Interviewer: The target is a DUF3887 domain-containing protein from Mesorhizobium, possibly just one domain of it, and the binder is an 81-residue minibinder.

Target sequence: MATLEISSSERDRIERVLQAAISGSWKEFKPLPDEPFSSEKSMLDQFEDSSNRIRRAGANLEKSTGIELQEDGTRFILTKFNSNDGTSIILTLHSTDDSEFSIISIWNFFQGTGPQIVVQ

Starting binder sequence: MSEELRKVVNKLMGILTEEEKKKLEEEGLEDALEKAIERGEEIEVDSKKAPDTISELARMGFIVKIKFKKGNLYVKVEPAQ

This is the structural model for those sequences.
Amino acid sequence: MATLEISSSERDRIERVLQAAISGSWKEFKPLPDEPFSSEKSMLDQFEDSSNRIRRAGANLEKSTGIELQEDGTRFILTKFNSNDGTSIILTLHSTDDSEFSIISIWNFFQGTGPQIVVQ
Amino acid sequence: MSEELRKVVNKLMGILTEEEKKKLEEEGLEDALEKAIERGEEIEVDSKKAPDTISELARMGFIVKIKFKKGNLYVKVEPAQ
């Protein structure tokens, strides 16, 4: 079975999230989704905690990304940031398609202690 | 009903679609939702409202299983293992 690859747009957005987190910059993070956060206050809290953890992990941070294609053709893009200091952050994007014009939203960006969000 | 189940019920109540509310209200909305959770049934939620609630439940330690089916978002909430 061929696994779909993340699009260049999806990849670029993930990298911008990571750079905003490394910079600790909500100003850089806030405009990254193409749709409003369902709760800006909650996302600010998530961003601050995740950014602090990512900055603490430094060069030990590892990133892996997976795609879960949905029945309606949209995609969940799940990026995990892990390090040997106990960092285990999940970034969940929802993307409408694989084109450069996809609508990409950010659903969560927080430290998980295990598989707490499971896309099916 | 456990306090943890009650918390899940309360959070999901705020994000149900109108269609799911109608379905569950036929049997008493809160009771029907509680049973659906206990039975591991899929619950249709509003995809615009859901992301924050999904995150809150996950951060509380629940396993939240999600999928889109025919353009609608569905969730199942399970206790952590």

Where do they meet?

Designer: The target offers an aromatic patch made of F76, H94, W107 and F110, a strand running through I117, V118 and V119, and a polar rim including E35, S38 and S42. The binder lays its fourth helix across W107 and F110, while its second strand pairs with the target's backbone from Q116 to Q120. All structures and binding effects here are computed, and none has been measured. Each trial alters the parent sequence, meaning the best binder so far.

Interviewer: The first trial is L73Q. What happens?

Designer: Predicted affinity is far lower, and the complex can no longer be modelled reliably. L73, on the binder's third strand, rests against the target's W107. A polar glutamine is probably a poor replacement for leucine beside that large ring.

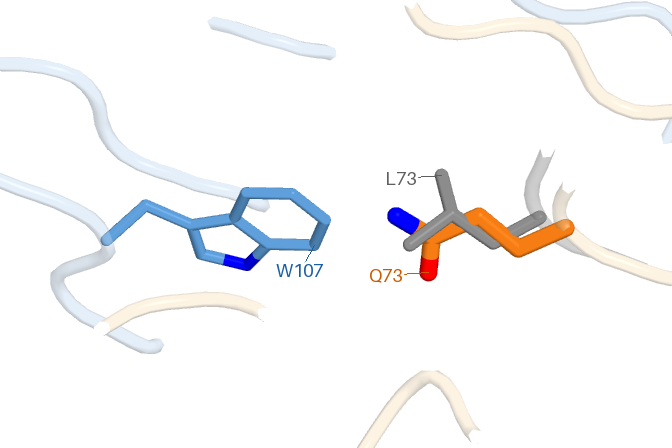
The L73Q change beside target W107, with the old side chain gray, the new one orange and target residues blue. Only one of the repeated predictions is pictured each time, with dashes for its possible hydrogen bonds; a bond that most other predictions lack is treated as absent in the text.

Interviewer: What about S47I, I54V, V64I and F68L together?

Designer: Computed binding goes down sharply, with no dependable placement of the binder. In the parent sequence, I54 contacts target W107 and I117, and F68 lies against Q70, F76, H94 and W107. Shrinking both could leave hydrophobic gaps, but the changes at loop residue S47 and strand-pairing V64 may also contribute.

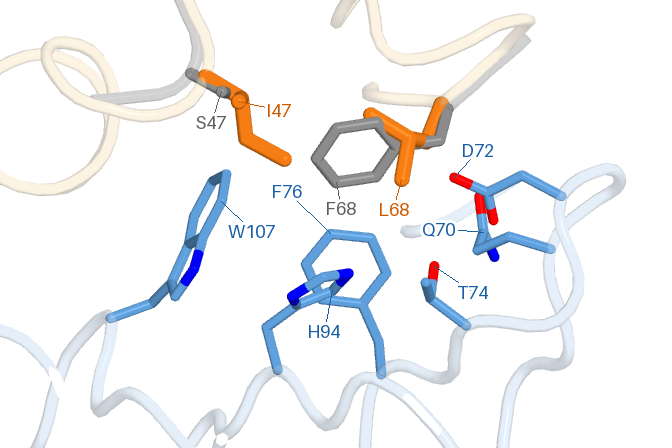
F68L and S47I, shown with target Q70, F76, H94 and W107.

Interviewer: And A58N alone?

Designer: Predicted affinity is lower. A58, in the binder's fourth helix, nestles among target F110, Q116 and I117. Asparagine keeps the latter two but loses F110, and a new contact between binder K69 and target E71 does not compensate. The spot seems better suited to a small nonpolar side chain.

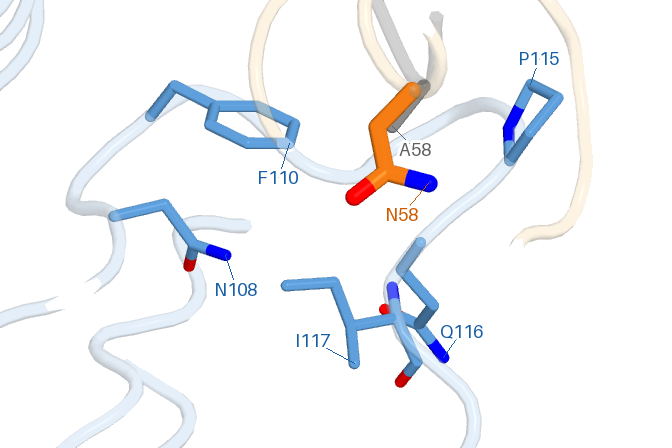
A58N near target F110, Q116 and I117.

Interviewer: How do K48S, G61Q, I66R and L73V fare?

Designer: Computed binding goes down a long way, and the binder's position becomes uncertain. Serine cannot reproduce K48's salt bridge to target E35, arginine brings a charge to where I66 meets F76, W107, I117 and V119, and valine shortens L73's reach toward W107. G61 has no lasting target contact. The loss cannot be assigned to any one change.

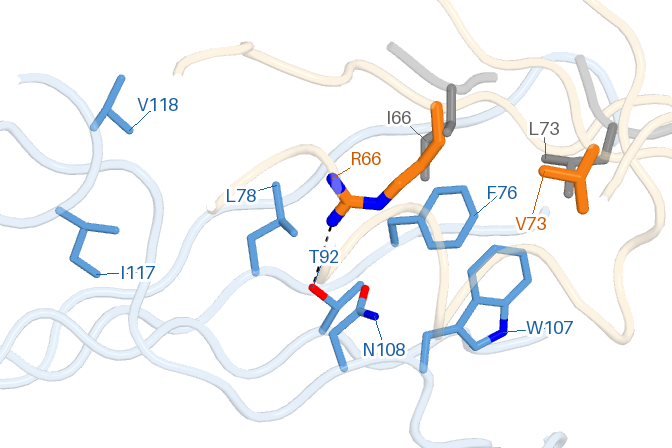
I66R and L73V with target F76, W107 and I117.

Interviewer: Suppose the changes are I54A and R59Y.

Designer: The pair has lower predicted affinity. Both sit in the binder's fourth helix. Alanine only grazes target W107 and I117, which isoleucine covers well, while tyrosine keeps R59's contact with F110 and adds Q46. The lost hydrophobic packing plausibly outweighs that addition, though neither change is isolated.

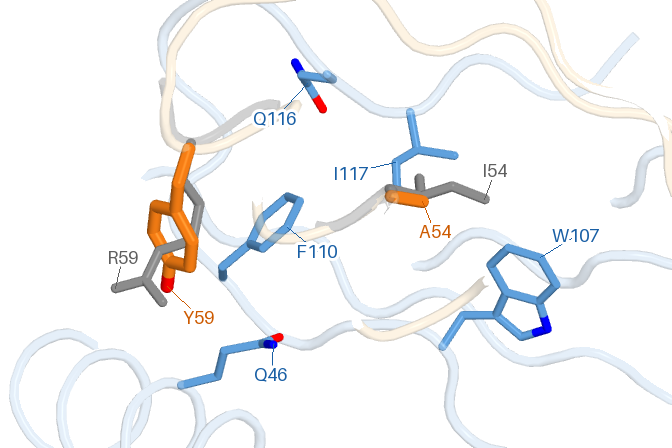
R59Y and I54A alongside target Q46, W107, F110 and I117.

Interviewer: What comes of A58I with K67L?

Designer: Computed binding goes down steeply. Isoleucine at binder position 58 retains target I117 but loses F110 and Q116, and binder K48's salt bridge to E35 disappears. Leucine at strand position 67 still meets Q120, as lysine does. Together with A58N, this suggests that extra bulk at 58 displaces the helix, although K67L may share responsibility.

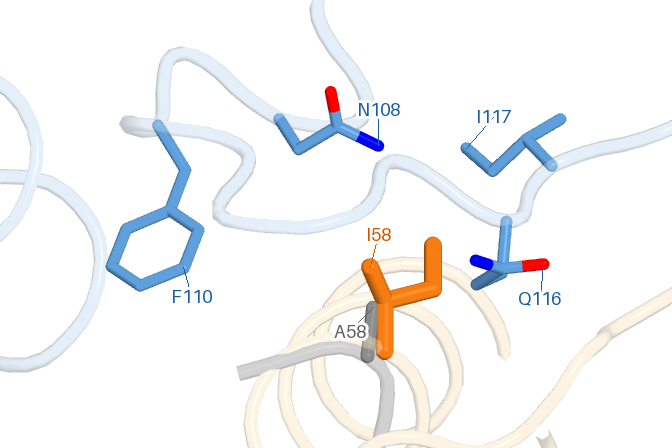
A58I among target F110, Q116 and I117.

Interviewer: How about D52L and F68Y?

Designer: Predicted affinity is much lower. Binder D52, in the fourth helix, hydrogen-bonds to target S42 and makes a backbone hydrogen bond with S38. Leucine lies against S39 and S42 but makes neither bond. Tyrosine preserves F68's contacts, and binder K69 and G71 pick up target E71 and D72. Losing the polar bonds is a possible cause, but the added hydroxyl could also be costly. The starting binder remains the parent sequence.

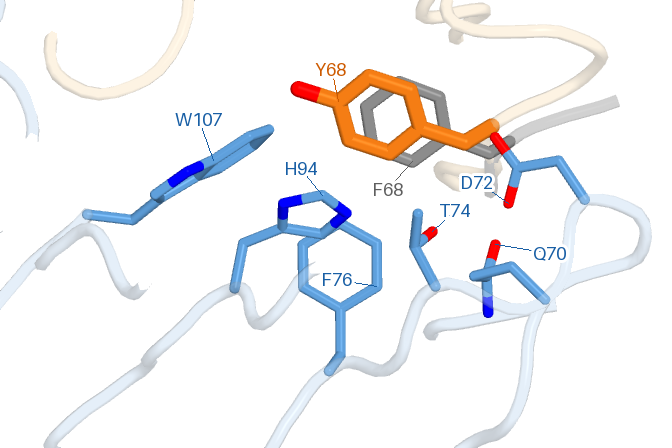
F68Y with target Q70, F76, H94 and W107.

Interviewer: What does K76R do in the binder?

Designer: Predicted affinity is higher, so this becomes the parent sequence. Position 76 is on the binder's third strand, and both lysine and arginine merely brush target Q120. The positive charge is conserved, and the contacts do not explain the gain.

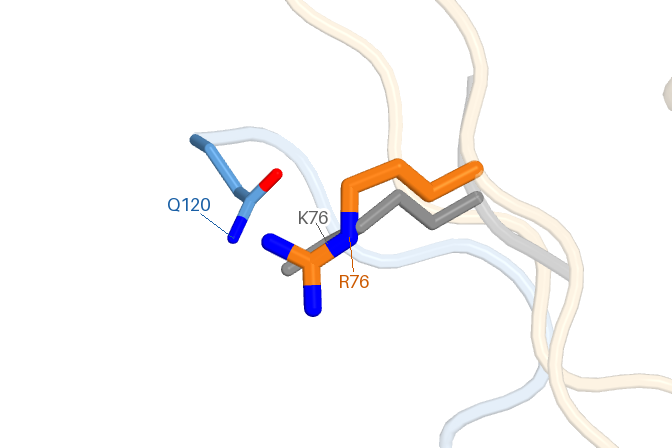
Binder K76R near target Q120.

Interviewer: Then S55T and K65Y?

Designer: Computed binding goes up, and both changes are carried forward. In the binder's helix, S55 hydrogen-bonds to the backbone of target W107. Threonine bonds to N108 instead and packs against it, while keeping F110. On the second strand, tyrosine meets V118 and Q120, just as lysine does. Threonine's extra methyl and tyrosine's broad ring may each improve the fit, but their effects cannot be separated.

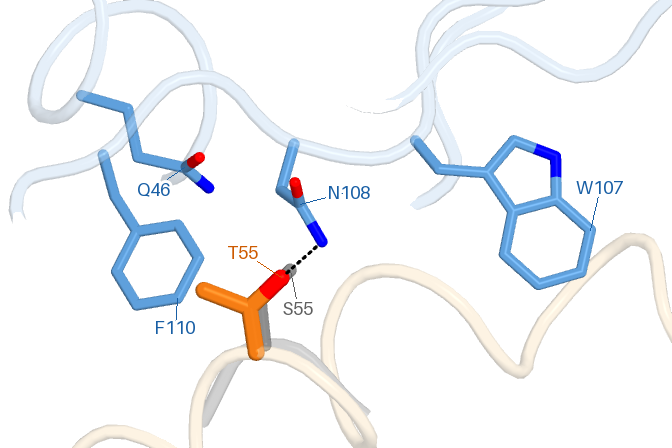
S55T beside target W107, N108 and F110.

Interviewer: What is the result of P51L and Y65F?

Designer: There is a large drop in predicted affinity. Binder P51 touches target S38 and W107, whereas leucine keeps only W107. Along the same helix, D52 loses its bond to S42, I54 its contact with W107, and T55 its bond to N108. Phenylalanine at 65 retains V118 and Q120. The pattern suggests that compact, rigid proline helps seat the helix, though removing tyrosine's hydroxyl may matter too.

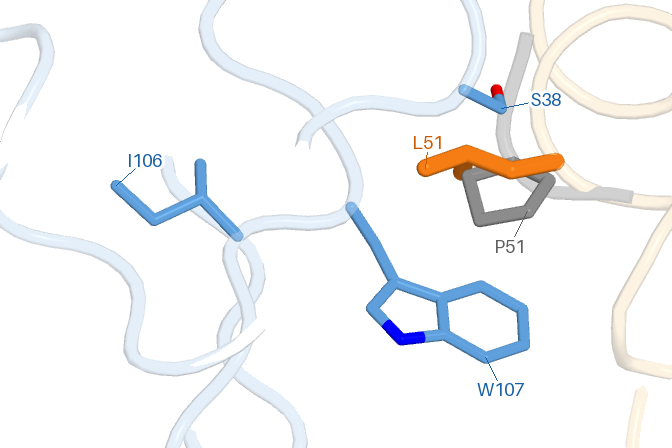
P51L near target S38 and W107.

Interviewer: And D52N by itself?

Designer: Computed binding goes down heavily. Yet asparagine at this binder position keeps the hydrogen bonds with target S38 and S42 and the contact with S39. The change removes a negative charge while preserving shape, and the contacts leave the loss unexplained.

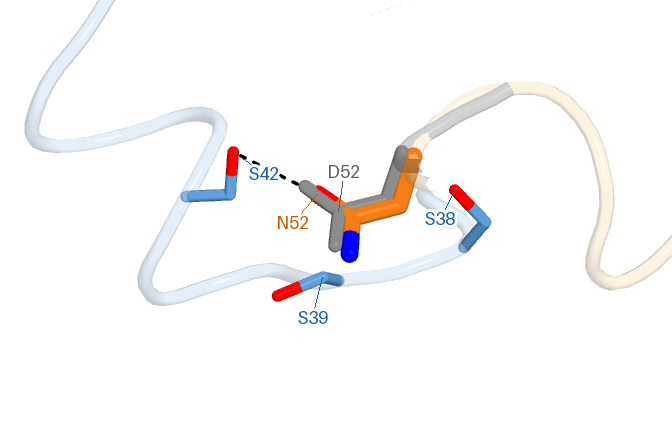
D52N with target S38, S39 and S42.

Interviewer: What happens with K69A?

Designer: Predicted affinity is lower. K69, on the binder's second strand, lightly touches target E71 and D72, while alanine only skims E71. Binder F68 gains a contact with D72, but binder G71 loses its backbone hydrogen bond to that residue. A positive side chain may help hold this region near the acidic loop.

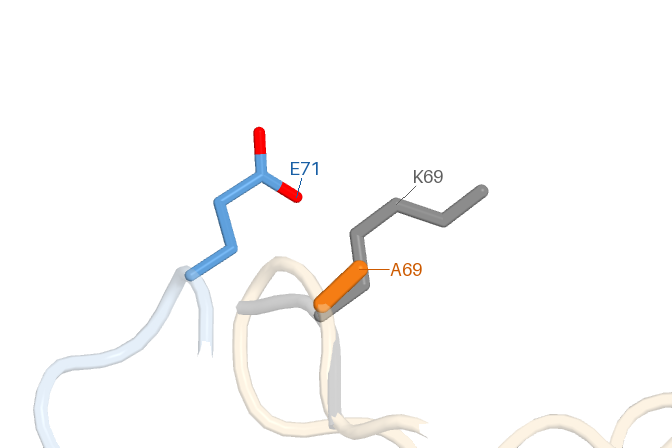
K69A beside target E71.

Interviewer: Take D52N, F62Y, I63V and I66K together.

Designer: Here computed binding goes down. Binder N52 keeps its bonds, loop residue 62 still only brushes target Q116, and V63 settles against V118. K66 retains the strand pairing and isoleucine's neighbors, but puts a charge among F76, W107, I117 and V119, which is probably unfavorable. Binder T55 also loses its bond to N108, and K67 its contact with Q120. No single cause is established.

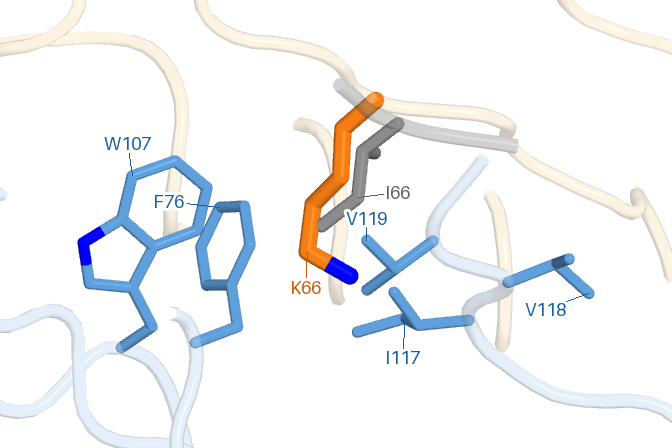
I66K among target F76, W107, I117 and V119.

Interviewer: What about S47V, T55Q, I63Y and G71N?

Designer: Predicted affinity is far lower, and no trustworthy complex emerges. In the parent sequence, T55 bonds to target N108, and G71 makes a backbone bond with D72. Glutamine may be too long for the first spot, and asparagine may restrict a loop that relies on glycine's flexibility. Binder S47 and I63 make only glancing contacts, but their replacements could interfere too.

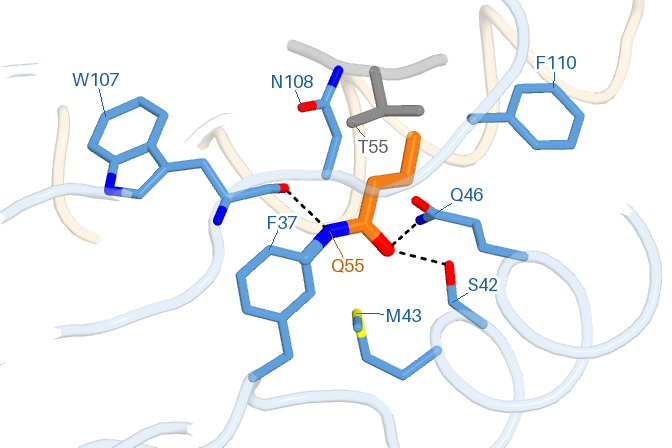
T55Q with target Q46, W107, N108 and F110.

Interviewer: How do D52N, F62H, I63T and I66V turn out?

Designer: Computed binding goes up, making this the new parent sequence. Binder V66 gives up target W107 but keeps F76, I117, V119 and the backbone bonds to V118 and Q120. Valine is nonpolar and well suited to strands, so it plausibly fits here. H62 and T63 remain at the fringe near Q116, and N52 keeps aspartate's contacts. No one change can claim the gain, and since D52N alone sharply lowers predicted affinity, its effect may depend on the accompanying changes.

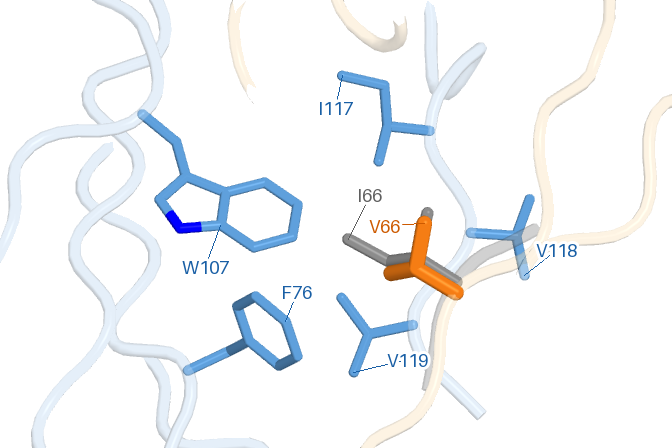
I66V with target F76, W107, I117 and V119.

Interviewer: What does the reversal R76K do?

Designer: Predicted affinity is essentially unchanged, and the parent sequence keeps arginine. Either binder residue makes only slight contact with target Q120. Arginine's earlier advantage is not evident in this background, so it looks like a poor basis for a general rule.

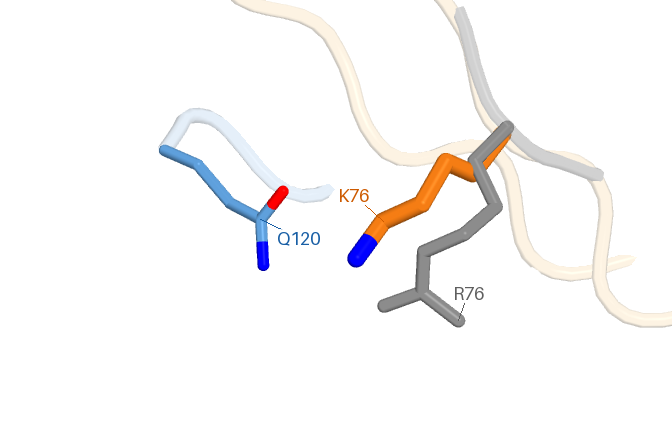
Binder R76K near target Q120.

Interviewer: And K48I, Y65D, F68Y and K69R?

Designer: That combination has lower predicted affinity. Isoleucine removes binder K48's salt bridge to target E35, aspartate at 65 loses Q120, and binder I54 loses I117. Meanwhile Y68 keeps its contacts and adds a backbone bond with E71, R69 still meets E71, and V66 gains W107. The losses appear to outweigh the additions, though the individual effects are unknown.

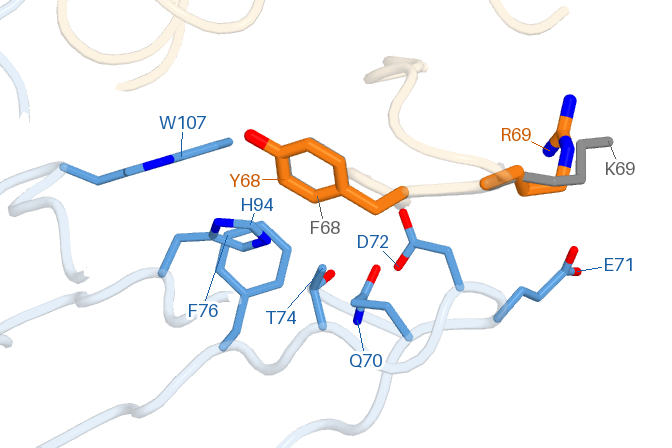
F68Y and K69R with target Q70, E71, F76, H94 and W107.

Interviewer: Which design is best overall?

Designer: The one carrying D52N, S55T, F62H, I63T, K65Y, I66V and K76R. Its predicted affinity is far higher than the starting binder's, and its interface is modelled with confidence.

Final binder sequence: MSEELRKVVNKLMGILTEEEKKKLEEEGLEDALEKAIERGEEIEVDSKKAPNTITELARMGHTVYVKFKKGNLYVRVEPAQ

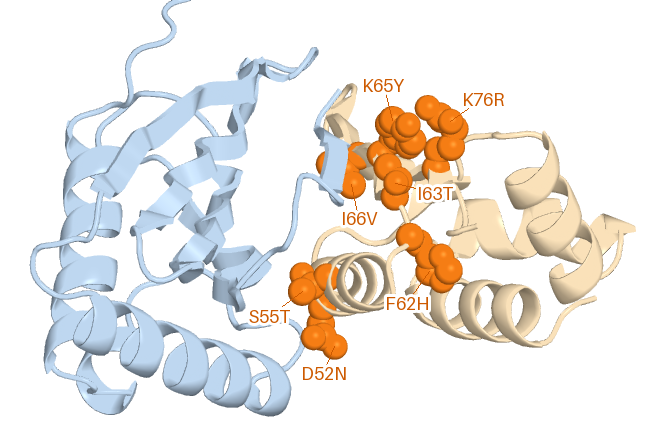
The whole final complex, with the target pale blue, the binder pale orange and side chains that differ from the start as orange spheres.

Interviewer: So what does this target want from a binder?

Designer: The predictions favor a hydrophobic center held in place by strand pairing. Binder P51, I54, F68 and L73 surround target W107, with F68 also covering F76 and H94. V64 and V66 pair with the target's backbone from Q116 to Q120, and valine at 66 supplies nonpolar packing against F76, I117 and V119.

Along the helix, they favor alanine at 58 and a small hydroxyl-bearing residue at 55. Threonine there and tyrosine at 65 are supported as a pair. Position 52 appears to suit a short polar side chain near target S42, with asparagine favored only alongside other changes. At the rim, the favored binder keeps K48 beside target E35, K69 beside E71 and G71 beside D72.

The predictions argue against glutamine at 73, asparagine at 58 and alanine at 69. With less certainty, because the changes come in groups, they also discourage replacing P51, shrinking I54 or F68, adding bulk at 55 or 58, putting a charge at 66 and giving up the salt bridge at 48.